Q: What is the target, and where is the site?

A: It is an acylphosphatase from an unclassified Candidatus Omnitrophota bacterium. The site spans an exposed strand edge and the neighbouring helix. Nothing here is measured in a lab: structures and outcomes alike are computed.

Q: The target sequence is: MIAHILYSGRVQGVGFRYTVHRYALDLGLKGTVRNSAAGDVEIYVQGAQDDIDKMCSLIERHFDGYISNKEISYSKEDKVYHDFRITF

The starting binder, a nanobody numbered sequentially, is: QVQLVESGGGLVQAGGSLRLSCAASGRTSSIYYIGWFRQAQGKEREFVATIHGRKPFTYYTNSVKGRFTISRDDATNTVYLQMNSLKPEDTAIYYCAAAVDPDESAARSAEYMDYWGQGTQVTVSS

Computed backbone of the complex, before any changes:
């Protein structure tokens, strides 16, 4: 499964991407995380559905009060990520 | 406990638009996730879109991303599904559903839904 996630709010410059990277690695998830020009954090994450849900729960608990909006969409795997990377 | 009533279905040509409404009543403060599933003829019920009951968090199946928008009016306890750029493949019975389970898997899984509406037919002709 691949999820595309947009987190909005006070999410840039607060260690958000590095925290996402750590959780993704701990859960064995693959994909990318980046800051967008619009001020959001964008995640593409591939893995088991339950692990993706757990990653989201951990992020949202850690950054409670910083996140003002989340949009997520789910697709079947049509791309293979090798690792989890912060991109720019 | 919670009653869900859908409206807004109908027949529309491909490329057209429809707006579905789901009016929730009863113990609506217990709802963590509310949204839409659909069932095409001969198919299993599938996840379409869900919104969190308190937070501005939205959840979509990828095939409707960019075409469908879920929203919530808290004053009227109504959830809307704006469906644009409709395709014949969108033809289905659309069900409003709500979950009281806070687990995020309940946002997209029919088996976690505690309440269901009666369904409204959407037919997209080519």

How do they meet?

A: The binder's CDR2 and adjoining framework pair backbones with target K70, I72 and Y74, while CDR3 faces the helix around target D53. Each trial is compared with the baseline, the best design so far, and every swap is in the binder.

Q: Is F to W at position 57, with Y to W at position 59, an upgrade?

A: No, a large predicted downgrade, with no reliable pose. In CDR2, F57 rests against target E60, I67, N69 and K70, and Y59 against target I72 and Y74. Either swap could be responsible.

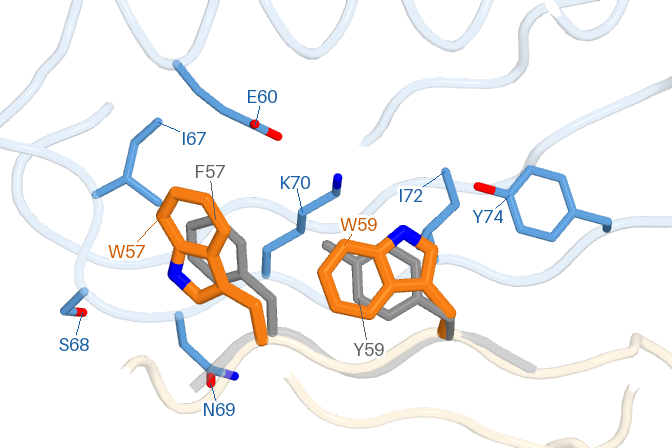
Tryptophans at 57 and 59 near target I67, K70 and Y74, with old side chains gray, new ones orange and target residues blue. Here and below, any dashes link polar atoms that lie close in one sampled model; only those that persist from model to model count as bonds in the text.

Q: Do F to D at position 57, E to W at 104 and S to Y at 105 improve binding?

A: No, predicted binding is far worse, and the placement becomes uncertain. The swaps remove F57's ring and E104's salt bridge to target K70, and add bulk where S105 grazes target D53.

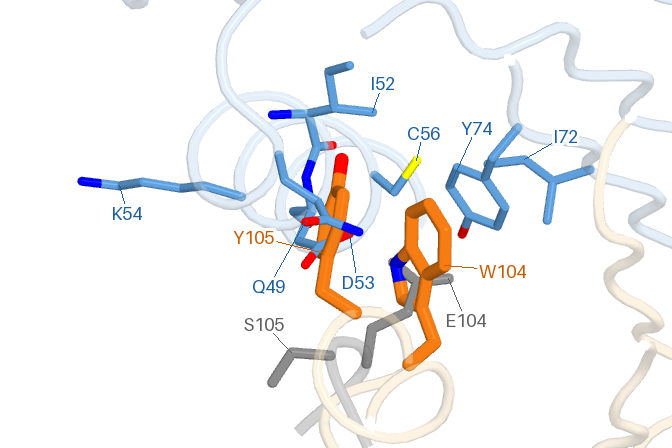
W104 and Y105, laid onto the baseline pose, near target D53 and C56.

Q: Do R to Y at position 108 and S to D at 109 weaken or strengthen the grip?

A: They strengthen the predicted grip and join the baseline. In CDR3, Y108 trades arginine's salt bridge to target D53 for a hydrogen bond and packing, still touching target Q49 and Y74. Position 109 makes no lasting contact either way here, but the swaps share the credit.

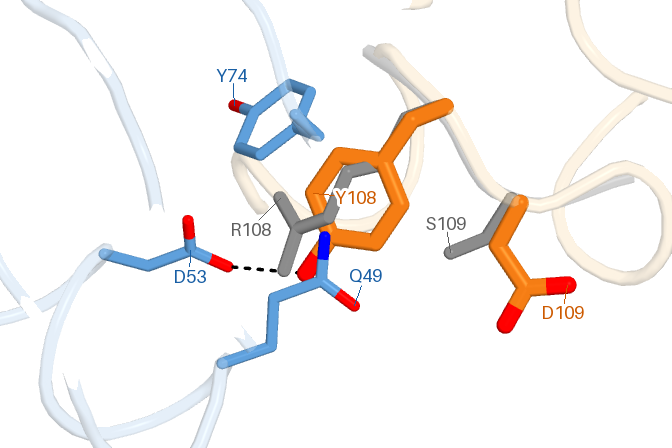
Y108 and D109 near target Q49, D53 and Y74.

Q: Is E to G at position 104, with Y to H at 108, an upgrade?

A: No, more of a predicted sidegrade, so the baseline stays. Glycine loses the bridge to target K70 but also removes a negative charge near target D53 and E60, which may compensate. H108 keeps tyrosine's packing partners and hydrogen-bonds to target Q49 and D53.

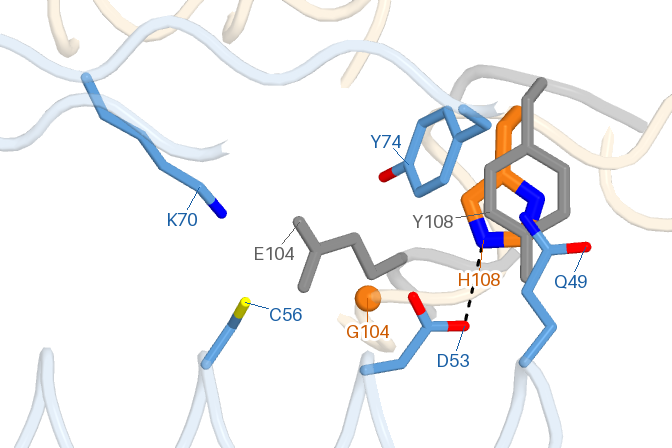
G104 and H108 near target Q49, D53 and K70.

Q: Does F to H at position 57 improve binding?

A: No, predicted binding falls sharply, leaving no trustworthy pose. Histidine is smaller and more polar, so it probably covers target I67 and the carbon chain of K70 poorly.

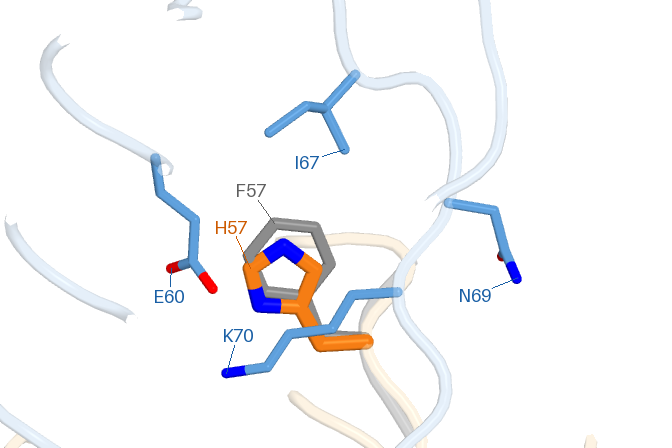
H57 near target E60, I67, N69 and K70.

Q: What does E to S at position 104 do to the grip?

A: The predicted grip is essentially unchanged, and E104 stays. Serine still touches target D53, losing both the attraction to target K70 and the repulsion from nearby acids. The salt bridge appears dispensable.

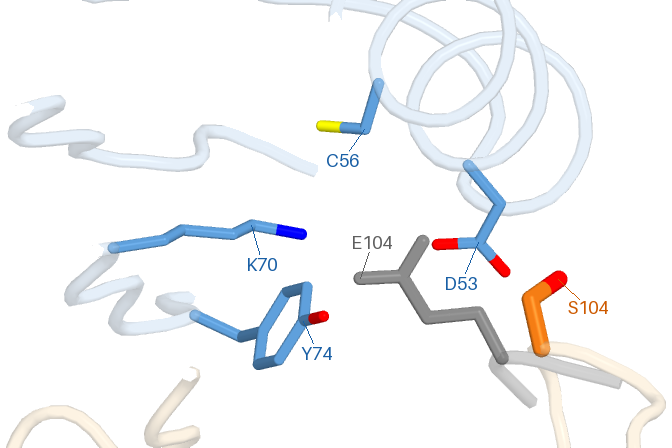
S104 near target D53, C56 and K70.

Q: Are P to Y at position 56, Y to R at 59 and Y to S at 108 an upgrade?

A: No, a large predicted downgrade with no dependable pose. P56 pairs backbones with target K70, and both tyrosines lie against target Y74. Losing two rings there may hurt, but no swap is isolated.

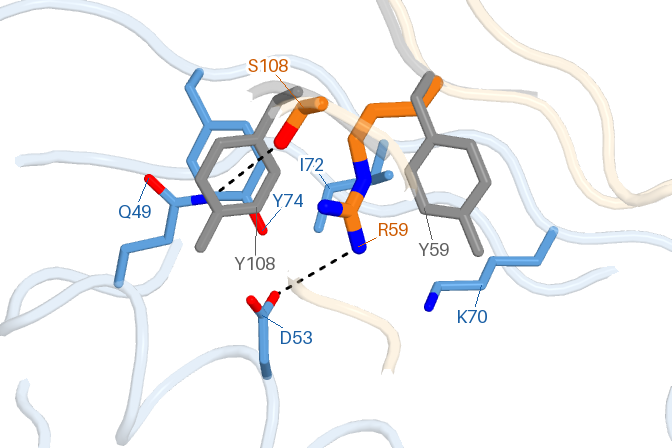
R59 and S108 near target D53, I72 and Y74.

Q: Do Y to V at position 59 and S to V at 105 improve binding?

A: No, predicted binding is much worse, and no clear pose emerges. V59 may be too short to cover target I72 and Y74, while V105 puts a nonpolar group where serine brushes target D53.

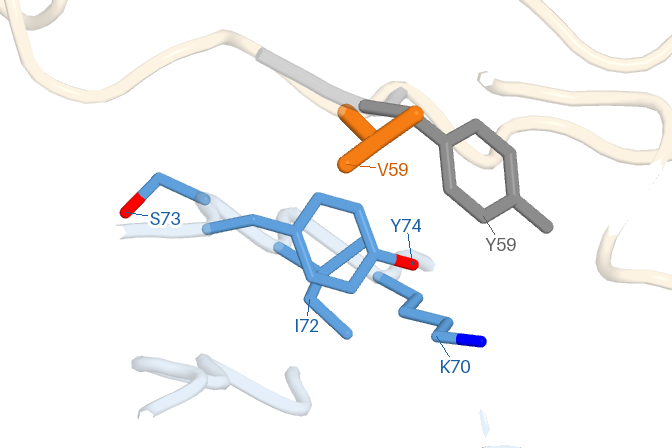
V59, laid onto the baseline pose, near target I72 and Y74.

Q: How do P to E at position 56, T to S at 58 and Y to W at 108 affect the grip?

A: They greatly weaken the predicted grip. Yet the backbone pairing survives, E56 adds contact with target N69, and W108 still hydrogen-bonds to target D53, though it stops packing there. These contacts don't explain so large a drop.

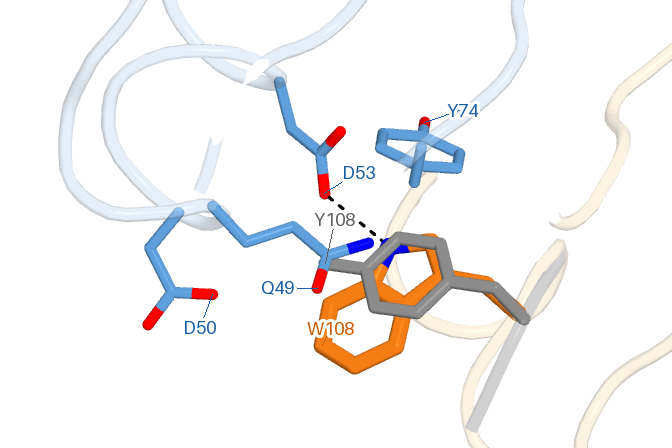
W108 near target Q49, D53 and Y74.

Q: Is F to I at position 57 an upgrade?

A: No, a large predicted downgrade, without a credible pose. Isoleucine is hydrophobic but branched, and probably cannot match the ring's flat coverage from target E60 to K70.

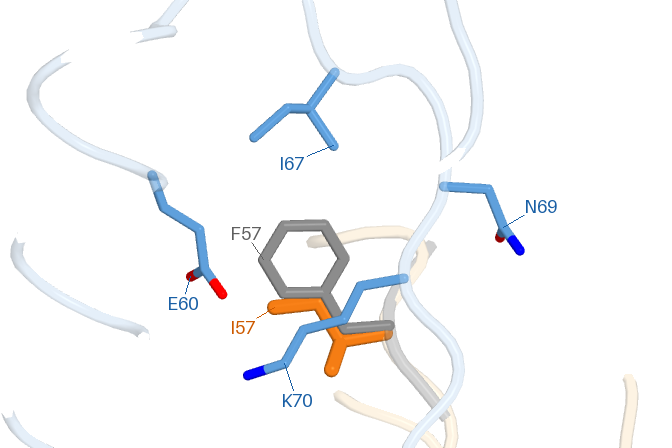
I57 near target E60, I67, N69 and K70.

Q: Does T to D at position 58 improve binding?

A: No, predicted binding drops steeply and the pose is unresolved. T58 pairs backbones with target K70 and I72. Aspartate favors strands less and brings negative charge near target E71, either of which could disturb that pairing.

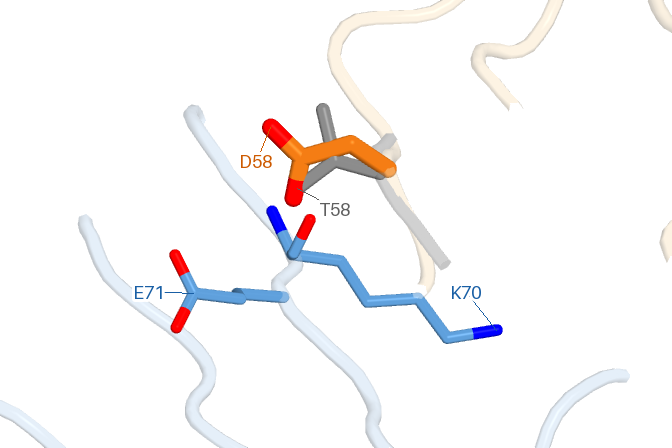
D58, laid onto the baseline pose, near target K70 and E71.

Q: Does F to L at position 57 weaken or strengthen the grip?

A: It greatly weakens the predicted grip, with no settled placement. Like isoleucine, leucine suggests that hydrophobicity alone cannot replace a broad ring against target I67 and its neighbours.

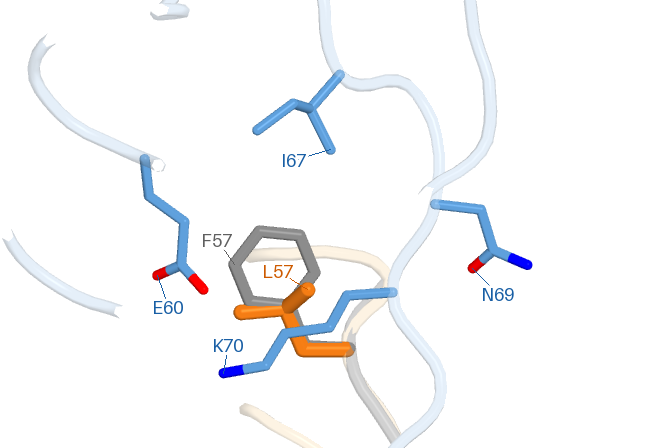
L57, laid onto the baseline pose, near target E60, I67 and K70.

Q: Is P to N at position 56 an upgrade?

A: Yes, a predicted upgrade, and it joins the baseline. Asparagine keeps the backbone bond to target K70 and adds packing on target N69, a polar neighbour that plausibly suits its amide. Binder T58 and K65 also gain hydrogen bonds to target K70 and S73, respectively.

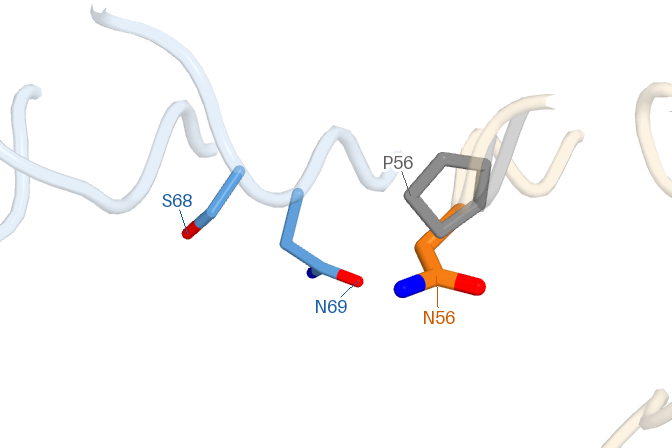
N56 near target S68 and N69.

Q: Do F to Q at position 57, Y to V at 59 and E to K at 104 improve binding?

A: No, predicted binding is far worse, with no convincing pose. Two rings covering the target strand disappear, and a positive charge replaces the partner of target K70. Any of these could contribute.

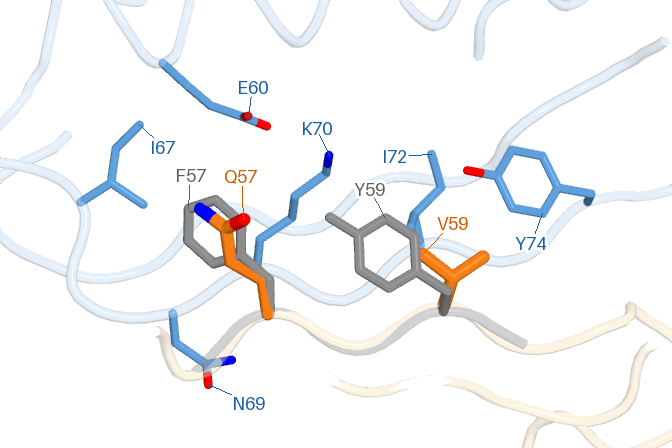
Q57 and V59, laid onto the baseline pose, near target I67, K70 and Y74.

Q: What do G to A at position 53, T to W at 58 and D to G at 103 do to the grip?

A: They strengthen the predicted grip, and all three are kept. W58 preserves the backbone pairing and packs on target N69, though threonine's extra bond to target K70 goes. Binder positions 53 and 103 make no lasting contact but might reshape their loops. Binder N56 and S105 gain hydrogen bonds to target N69 and D53, respectively, while framework packing on target H4 and S73 is lost. No swap can be credited alone.

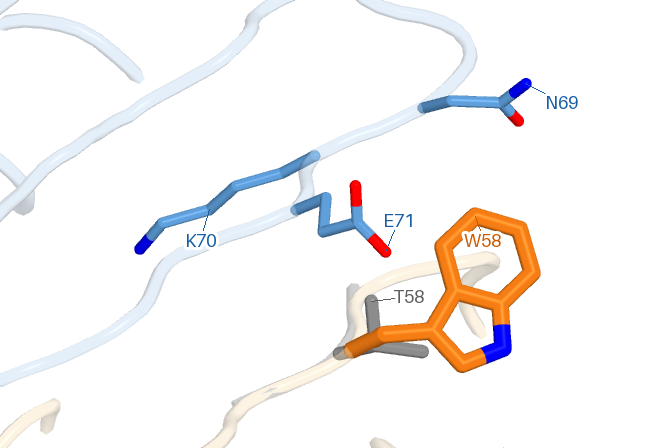
W58 near target N69, K70 and E71.

Q: Is E to R at position 104 an upgrade?

A: No, a predicted downgrade. In this baseline, E104 packs on target D53, C56 and S57 and bridges to target K70. Arginine holds no steady contact, perhaps because it is long and repelled by that lysine. Binder F57 also loses target I67, and binder D109 loses a hydrogen bond it has acquired to target Q49.

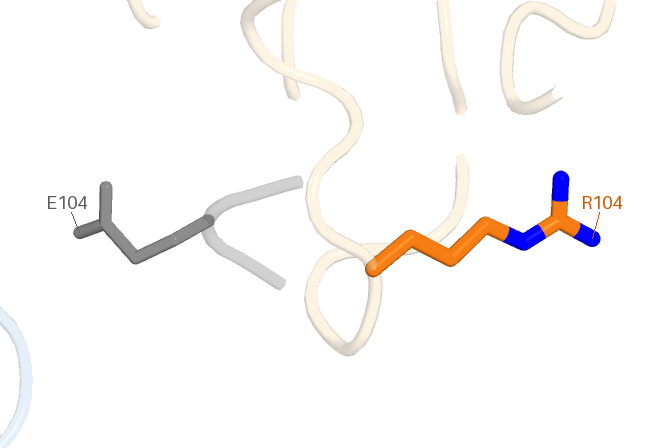
R104, with the old binder laid onto the new pose and no target residue close enough to draw.

Q: Do F to D at position 57 and Y to F at 59 improve binding?

A: No, predicted binding is much worse, and the pose is unreliable. F59 only sheds a hydroxyl, whereas D57 replaces a ring with an acid beside target E60. The latter seems the likelier cause, though neither is isolated.

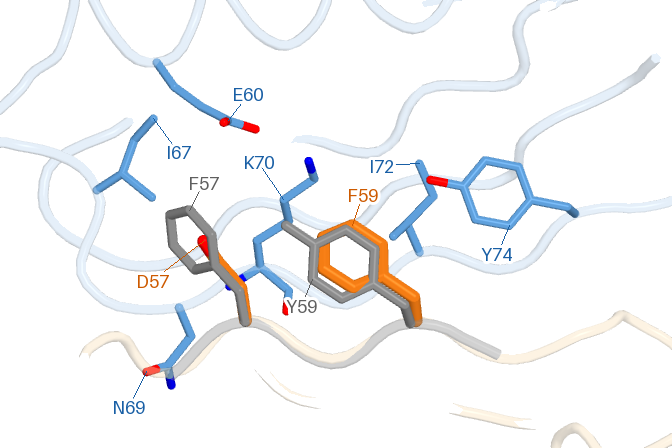
D57 and F59, laid onto the baseline pose, near target E60, K70 and Y74.

Q: Does F to W at position 57 weaken or strengthen the grip?

A: Neither: the predicted grip is about the same, so F57 stays. Tryptophan keeps target E60 and K70 but loses I67 and N69, while binder Y59 gains contact with target K70. A larger ring is tolerated here, which casts suspicion on W59 in the first trial, although the baseline differs.

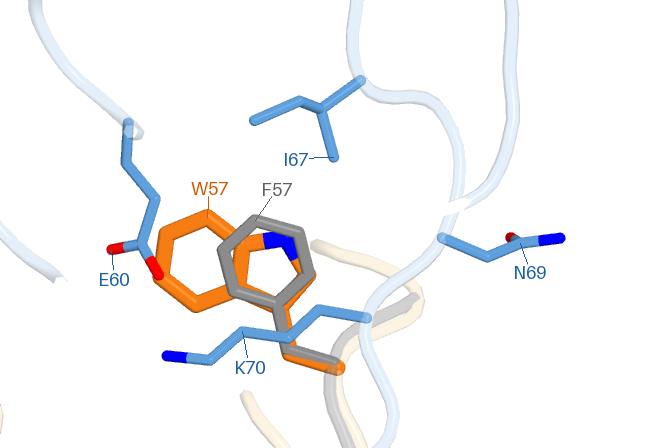
W57 near target E60, I67, N69 and K70.

Q: Which design is best overall?

A: The one carrying A53, N56, W58, G103, Y108 and D109, predicted to bind far better than the start, with a confidently modelled interface: QVQLVESGGGLVQAGGSLRLSCAASGRTSSIYYIGWFRQAQGKEREFVATIHARKNFWYYTNSVKGRFTISRDDATNTVYLQMNSLKPEDTAIYYCAAAVDPGESAAYDAEYMDYWGQGTQVTVSS

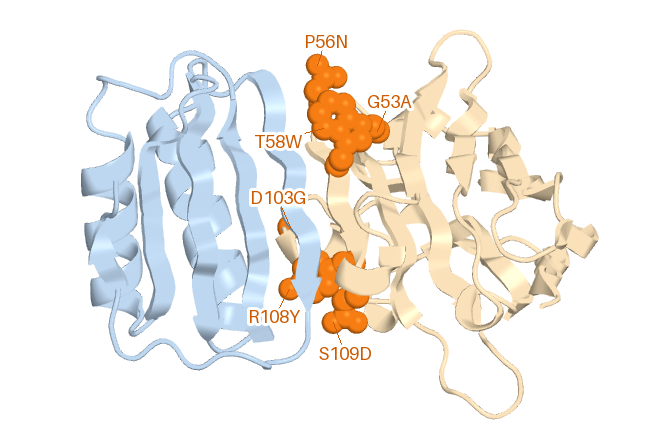
The final complex, target pale blue and binder pale orange, with side chains changed from the start as orange spheres.

Q: What does this target want from a binder?

A: The predictions favor backbone pairing from binder positions 56, 58, 60 and 62 along target K70 to Y74. Position 57 needs a large hydrophobic ring, F or W. Asparagine at 56 suits target N69, and tryptophan at 58 fits beside it. Tyrosine is safest at 59, since every variant replacing it fares badly, though always alongside other swaps.

At the helix, they favor a ring at 108 that packs on and hydrogen-bonds to target D53, as tyrosine and histidine do. Position 104 accepts glutamate or a small residue. They disfavor arginine at 104, aspartate at 58, and aliphatic or smaller polar side chains at 57.